Changing a minibinder against a Dialister helix-turn-helix protein

The starting binder covered a long, acidic loop of its target and a neighbouring helical surface where nonpolar side chains lay among basic ones. The target was a helix-turn-helix conjugative transposon-like domain-containing protein from Dialister, and the binder was a 63-residue minibinder with three helices.

Target sequence: MKKGITYNEESFEEDRRLVRLWKEGDRDAAEELLRKYDPLICREAASAREEDREDLRQELRLAFLEISKAYDEKKKIYYAYFMKIRLHYAKVDYIDQDNRRRGKDTAWPEGFDPADEKEEAPDMKDLLLFVKDLPLGPVERTLLDSILAGDPNNVQMKKIHKKRSGYYSAKARLVDILRQHKEELREILK

Starting binder: MRRRILRRARRLARAFPEYSVRQIYRLLRRYFRRRGVPEEEIRRNALGFLEIMNILGERPEDF

The predicted pose of the binder on its target:
């Protein structure tokens, strides 16, 4: 299964060193991490409307620093992959909140007929059978079951007995495992 | 009813990868609530599928 992010081992050790320094308050280390990951921040922000991109970019820079403090090098996930996942969710939350603030109702996409019944529904049984065999720890298994049940984030956190930081770490580990099986999962859901 | 909800969730997720899970869910909720489906049933049947689709549609390999 292919990892979502590829770095050499030297780069991964440098990330771990910088994060340790940042946790101790070393602002030069934080700036180095921001410089290294600015392309990722900009790429995530680019999905926003042009008028919102700079505000989102600044929000993601703030989130980046807080997310870095939550990284646990003992959890067997590379910092780069952890950060890519967490920044994506921070972006999604920002866009979602912004849409609510503007009072904008989501419009049906042009050309989409919600009454059209021609396509087959996805078969969730195959998905459930496949994920049953994934190498998930108990926390990640409970989290996946909660996600698949449609639970909101606060219920997911309660079920795995984690506060926000531990929740995002567990979610990052779960997402990493799921993406290692991306092609198989995509085929099941097609 | 599950199949009806999932069919539309997949169609939206496939055709409009720029729509977030929450945007897709709001569309489904509006459509099915107007047709008498309780919100809990909509959430239970759609949101997990949408989150998996979102995770798989994410491009974390591009750094």
């Amino acid at each position: 299964m292919k990892k979502g992010i590829t770095y050499n081992e030297e780069s991964f050790e440098e990330d771990r060193r910088l994060v340790r320094l940042w946790k101790e308050g070393d602002r030069d280390a934080a700036e180095e991490l921001l410089r290294k990951y600015d392309p990722l921040i900009c790429r995530e922000a680019a999905s926003a409307r042009e008028e919102d991109r700079e505000d989102l970019r600044q929000e993601l820079r703030l989130a980046f620093l807080e997310i870095s403090k939550a990284y646990d090098e003992k959890k067997k996930i590379y910092y780069a992959y952890f950060m890519k996942i967490r920044l994506h969710y921070a972006k999604v939350d920002y866009i979602d909140q912004d849409n609510r603030r503007r009072g904008k109702d989501t419009a049906w996409p042009e050309g989409f007929d919600p009454a059209d019944e021609k396509e087959e529904a996805p078969d969730m049984k195959d998905l459930l059978l496949f994920v049953k065999d994934l190498p998930l720890g108990p926390v990640e298994r409970t989290l996946l079951d909660s996600i698949l049940a449609g639970d909101p984030n606060n219920v997911q956190m309660k079920k795995i007995h984690k506060k926000r930081s531990g929740y995002y770490s567990a979610k990052a580990r779960l997402v990493d495992i799921l993406r290692q099986h991306k092609e198989e999962l995509r085929e099941i859901l097609k | 009813m599950r199949r009806r909800i999932l069919r539309r969730a997949r169609r939206l997720a496939r055709a409009f990868p720029e729509y977030s899970v929450r945007q897709i869910y709001r569309l489904l909720r509006r459509y099915f609530r107007r047709r008498g489906v309780p919100e809990e049933e909509i959430r239970r049947n759609a949101l997990g599928f949408l989150e998996i689709m979102n995770i798989l549609g994410e491009r974390p390999e591009d750094f």

Every structure and every effect on binding described here came from computation, with no experiment behind it. Each mutant was built on, and compared with, the best design so far, called the parent. Changes always refer to the binder, and the residues it touched belong to the target.

Mutant 1. F49Y added a hydroxyl to a ring in helix 3 that rested on target Pro122, Met124 and Leu189. The mutant performed about as well as the parent in silico and was not kept. Tyrosine touched the same three residues, suggesting that this nonpolar patch accepted either ring.

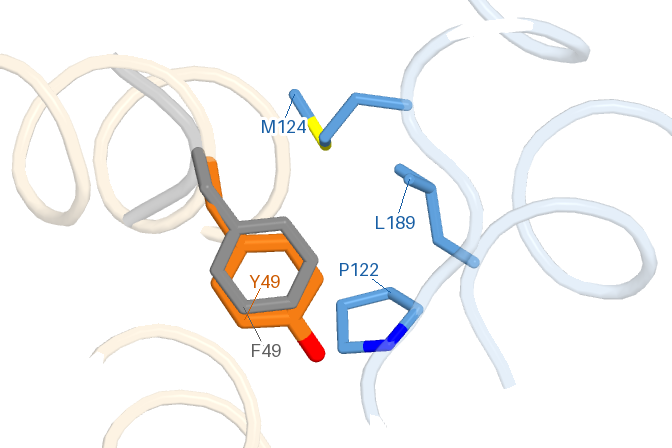
F49Y in overlaid poses beside target Pro122, Met124 and Leu189, with the old side chain gray, the new one orange and target residues blue. The close-ups each come from a single predicted structure, whose polar contacts are dashed; the discussion ignores those that don't recur across predictions.

Mutant 2. Q23H replaced a helix 2 glutamine that had no steady partner. Predicted stability was essentially unchanged, so the parent stayed. Histidine hydrogen-bonded to target Asn99 and lay against Asp105, but these polar contacts may only have repaid the cost of displacing water.

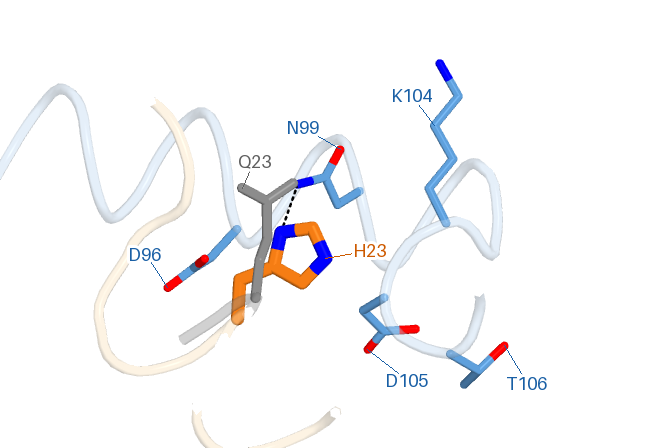
Q23H with target Asp96, Asn99, Lys104, Asp105 and Thr106.

Mutant 3. R8Y/Y19F/L56N/P60F altered binder Arg8, which bound target Glu117 and the Pro114 backbone; Tyr19, on Pro109; Leu56, against Lys182, Leu185 and Arg186; and Pro60, which grazed Lys84. The set was predicted to destabilize the complex and was dropped. Binder Tyr8 reached target Trp108 but gave up the salt bridge, while Asn56 put a polar amide against leucines. Either could have been costly.

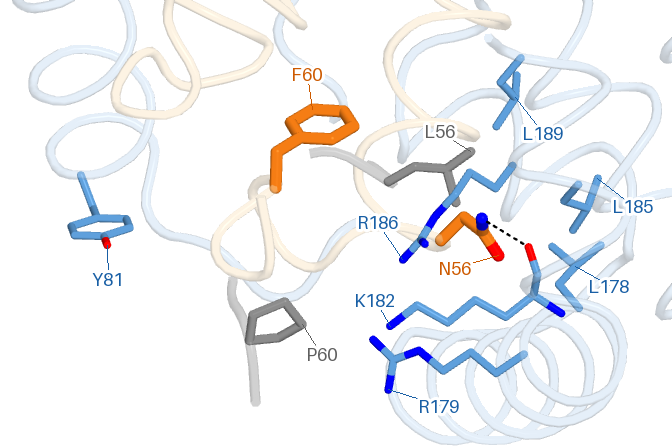
L56N and P60F with target residues including Tyr81, Lys182, Leu185 and Leu189.

Mutant 4. M53R exchanged a helix 3 methionine lying on target Leu189 for a charged side chain. It outperformed the parent in silico and took its place. Arginine itself hardly met Leu189, but the binder shifted, bringing its Leu56 onto target Leu178, Gly57 into a hydrogen bond with Arg179, and Arg30 against Asp105. The benefit probably came from this reseating.

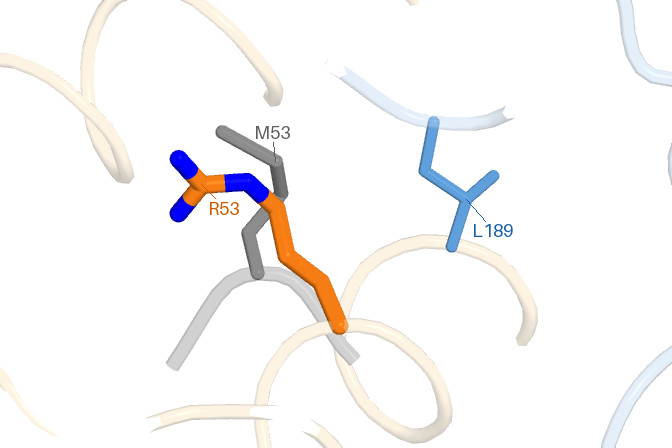
M53R beside target Leu189.

Mutant 5. R14S/R22E/F49D/E61L removed the salt bridges from binder Arg14 to target Glu119 and from Arg22 to Asp96, along with the Phe49 ring and Glu61, which brushed Lys75. The mutant underperformed in silico and was discarded. It adopted a different pose, in which binder Asp49 retained only target Met124. A carboxylate on a nonpolar patch was a plausible liability, as were the lost bridges.

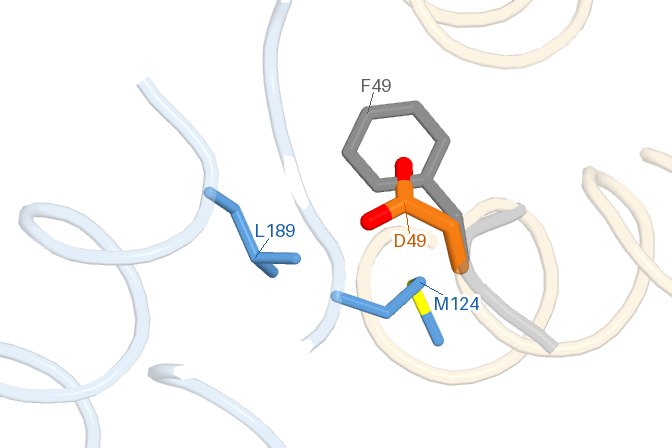
F49D in overlaid poses with target Met124 and Leu189.

Mutant 6. R3E/A15E/E18Y/F49Y changed binder Arg3, on target Ala121; Ala15, on Phe112; Glu18, faintly touching Tyr89 and Val92; and again Phe49 on its patch. Together they were predicted to stabilize the complex, and all four entered the new parent. Binder Glu3 stayed on Ala121, Glu15 met Ile85 and hydrogen-bonded to Tyr89, Tyr18 lay on Lys75, and Tyr49 bonded to the Leu189 backbone. F49Y had been neutral alone, so the gain presumably depended on the other changes or the altered background.

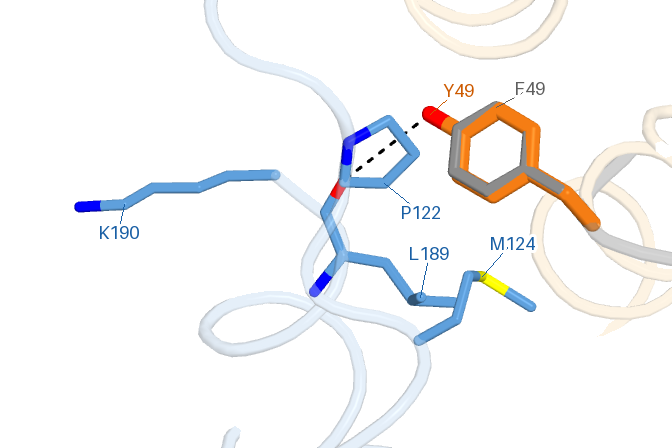
F49Y in overlaid poses with target Pro122, Met124, Leu189 and Lys190.

Mutant 7. R7K/Y18H/R35L/D62K affected binder Arg7, which engaged target Glu117, Glu119 and Ala121; Tyr18, on Lys75; Arg35, which bound Asp96, Gly111 and Phe112; and Asp62, paired with Arg179. This combination underperformed in silico and was set aside. Binder Lys7 kept some packing but neither polar bond, Leu35 had no partner, and Lys62 barely reached the target. The lost salt bridges likely contributed.

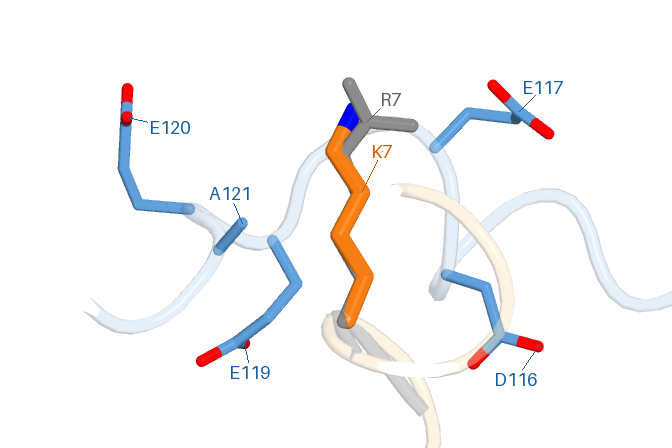
R7K in overlaid poses along target Asp116 to Ala121.

Mutant 8. R4W/L12M/R53Y/D62R replaced binder Arg4, which touched target Phe112 and Glu117; Leu12, on Tyr89; Arg53, bonded to the Lys190 backbone; and Asp62, paired with Arg179. A large destabilization was predicted, and the parent stood. Binder Met12 settled on target Trp108, Pro109 and Phe112, but the other new side chains made little or no contact. That packing apparently could not offset the missing polar bonds.

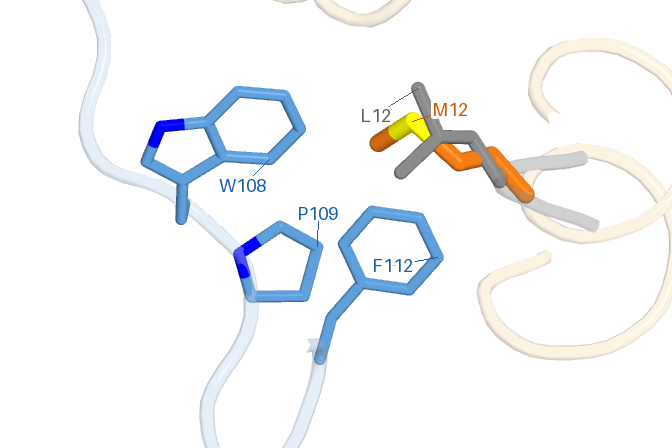
L12M in overlaid poses with target Trp108, Pro109 and Phe112.

Mutant 9. E3K reversed the charge of a helix 1 residue resting on target Ala121. The mutant underperformed in silico and was rejected. Lysine barely reached Ala121, and binder Met1 and Arg4 left target Phe112. Simple attraction to the acidic loop would have favored lysine; perhaps glutamate instead steadied the arginine-rich helix.

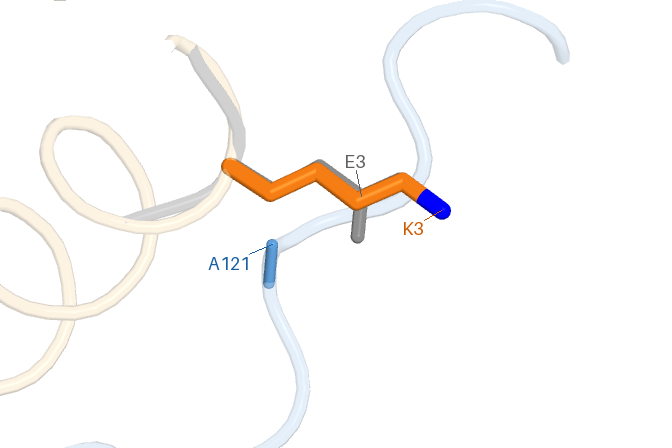
E3K in overlaid poses beside target Ala121.

Mutant 10. R11H/F32Y changed binder Arg11, which bridged target Asp113 and Asp116 and contacted His88 and Ala115, and Phe32, which lay on Phe112. The pair was predicted to destabilize the complex and went no further. Binder His11 touched Phe112 and hydrogen-bonded to Glu119, while Tyr32 lost contact. Short and mostly uncharged, histidine was probably a poor substitute between two aspartates, though F32Y may have shared the blame.

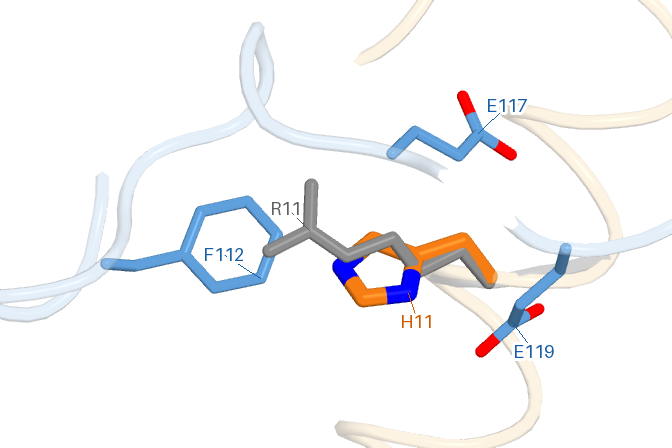
R11H in overlaid poses with target Phe112, Glu117 and Glu119.

Mutant 11. L47A/I55P altered two helix 3 residues: Leu47, on target Gly150, and Ile55, which lay against Val175 and Leu178 and bonded through its backbone to Arg179. The mutant underperformed badly in silico and was abandoned. Alanine only skimmed Gly150, and proline made no steady contact. Besides forfeiting nonpolar packing, proline lacks a backbone NH and may have distorted the helix.

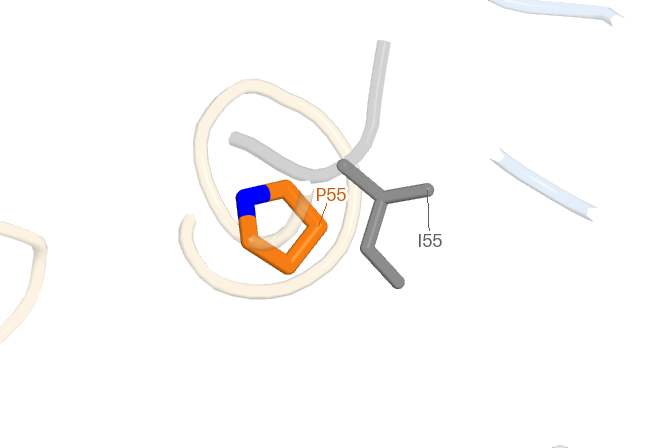
I55P in overlaid poses, with no target residue near enough to draw.

Mutant 12. F16W/R35E/I52A/E58R changed binder Phe16, against target Ile85, Arg86 and Tyr89; Arg35, on Asp96, Gly111 and Phe112; Ile52, on Leu189; and Glu58, paired with Arg186. The predicted effect was destabilizing, so none was retained. Binder Trp16 moved to target Lys104 and Trp108, Ala52 still touched Leu189, Glu35 lost contact, and Arg58 paired with Glu59 but approached Arg101. The two charge reversals were plausible causes.

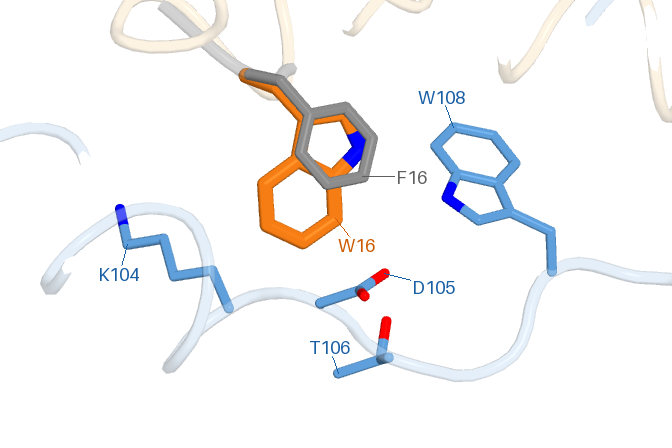
F16W in overlaid poses with target Lys104, Asp105, Thr106 and Trp108.

Mutant 13. R14K/L56V changed binder Arg14, which bound target Glu119 and the Lys190 backbone, and Leu56, against Leu178, Lys182 and Leu185. In silico the mutant matched the parent, which was retained. Lysine kept the salt bridge and valine kept all three neighbours, suggesting that charge and nonpolar character, respectively, mattered more than exact shape.

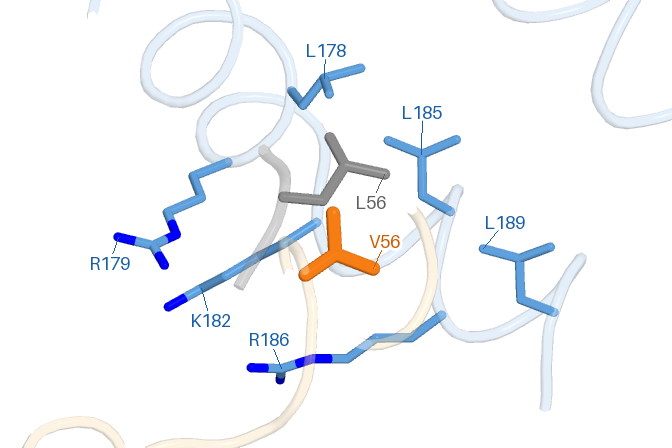
L56V with target residues including Leu178, Lys182, Leu185 and Arg186.

Mutant 14. E3N/R14Y/F16H/R35L replaced binder Glu3, on target Ala121; Arg14, paired with Glu119; Phe16, against Ile85, Arg86 and Tyr89; and Arg35, paired with Asp96. It underperformed in silico and was not kept. Binder Asn3 stayed on Ala121 and Leu35 found Trp108, but Tyr14 and His16 had no steady partners. Losing two salt bridges and aromatic packing probably outweighed the new contact.

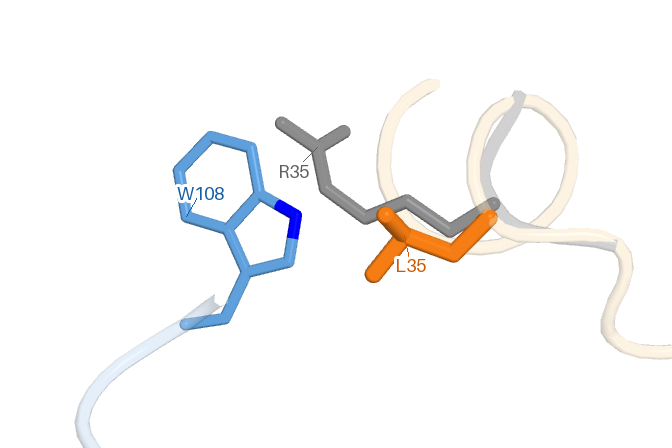
R35L in overlaid poses beside target Trp108.

Mutant 15. E15Y/L56H put rings in place of binder Glu15, which met target Ile85 and Tyr89, and Leu56, against Leu178, Lys182 and Leu185. The pair was predicted to destabilize the complex severely and was dropped. Binder Tyr15 moved to target Ser47 and Phe112, and His56 lost Leu178. Like asparagine earlier, histidine may have been too polar here, although neither was tested alone.

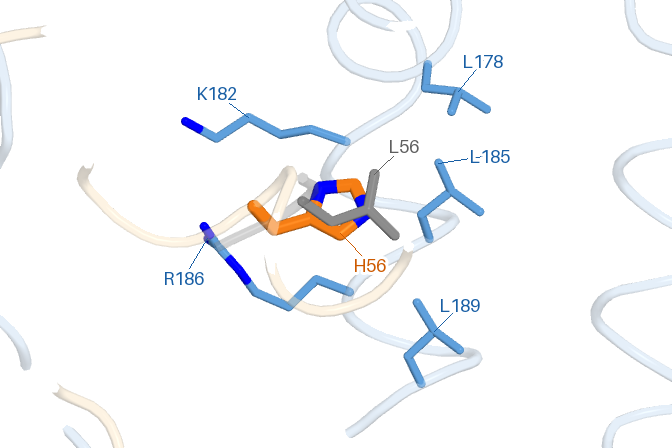
L56H in overlaid poses with target residues including Leu178, Lys182 and Leu185.

Mutant 16. E15Q/E51L neutralized binder Glu15, hydrogen-bonded to target Tyr89, and Glu51, on Ile147. The mutant underperformed by a wide margin in silico, leaving the parent in place. Leucine kept Ile147, but glutamine lost contact, and binder Arg11 and Leu12 left target His88 and Tyr89. The carboxylate at position 15 may have helped position helix 1, though E51L could also have mattered.

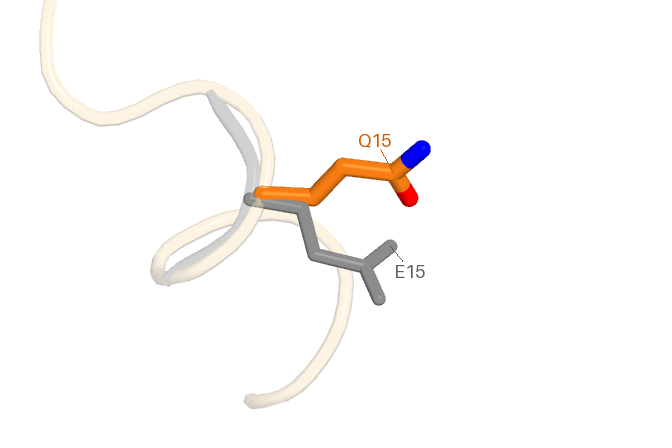
E15Q in overlaid poses, with no target residue within drawing range.

Mutant 17. R22N/N54D changed residues in helices 2 and 3, neither of which had a steady partner in this parent. The mutant was predicted to stabilize the complex and became the parent. Binder Asp54 hydrogen-bonded to target His88, Asn22 grazed Val92, Asp93 and Asp96, and Arg11 gained Trp108, Pro114 and the Ala115 backbone. The new bond and the shifted pose could both have helped.

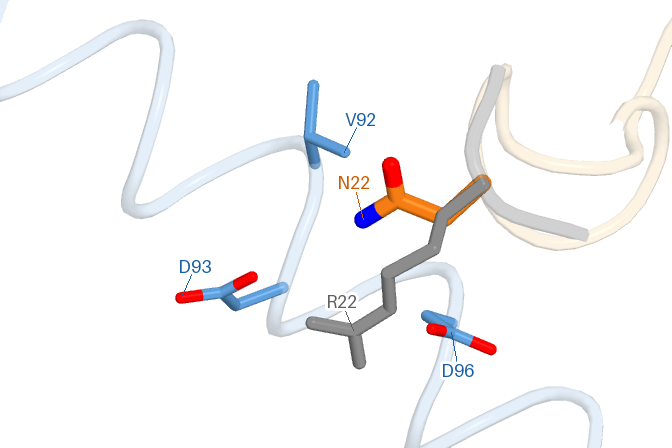
R22N in overlaid poses with target Val92, Asp93 and Asp96.

Mutant 18. Y31R replaced a helix 2 tyrosine that only brushed target Asp113. It underperformed in silico and was rejected. Arginine formed a salt bridge with Asp113, but binder Glu15 left target Trp108, Phe16 left Ala107, and Arg59 approached the like-charged Arg179. One added bridge seemingly did not pay for the rearrangement.

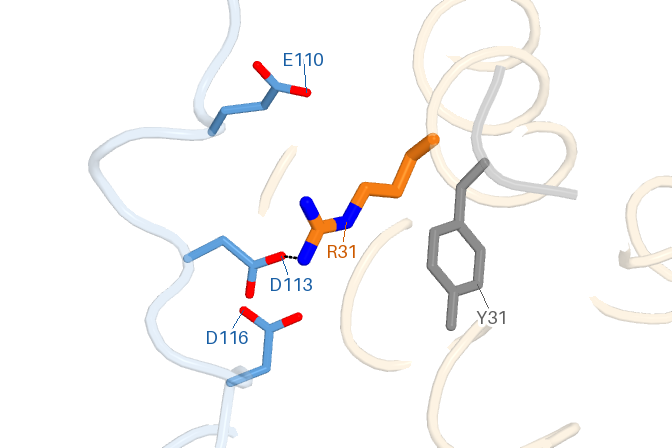
Y31R with target Glu110, Asp113 and Asp116.

The best design was mutant 17, carrying R3E/A15E/E18Y/R22N/F49Y/M53R/N54D. It far outperformed the starting binder in silico, and its interface was predicted with confidence.

Final binder: MRERILRRARRLAREFPYYSVNQIYRLLRRYFRRRGVPEEEIRRNALGYLEIRDILGERPEDF

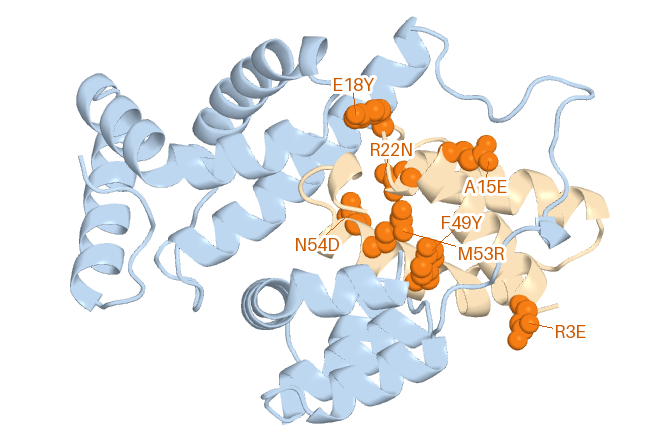
The final complex, with the target pale blue, the binder pale orange and side chains differing from the start as orange spheres.

For this target, the predictions favored a nonpolar face on binder helix 3. That meant an aromatic ring at position 49 against target Pro122, Met124 and Leu189, isoleucine at 52 and 55 against Leu189, Val175 and Leu178, and leucine or valine at 56 against Leu178 and Leu185. Around that face, the final model placed binder Arg53 at the target Leu189 backbone, Asp54 at His88, and the acidic Glu58 and Asp62 at Arg186.

Along the target's acidic loop, the predictions favored arginines on helix 1, notably binder Arg8 and Arg11 against Asp113 and Asp116, with Arg7 and Arg10 bonding to the backbone. Binder Leu12, Glu15 and Phe16 gathered around target Trp108, and glutamate was preferred to lysine at position 3.

The predictions argued against proline at 55, a charge at 49, polar residues at 56, replacing Glu15 and breaking established salt bridges, although these lessons came from combined changes. Arginine at 31 was disfavored on its own despite making a salt bridge. Because the pose shifted so readily, a new contact was best judged alongside those it displaced.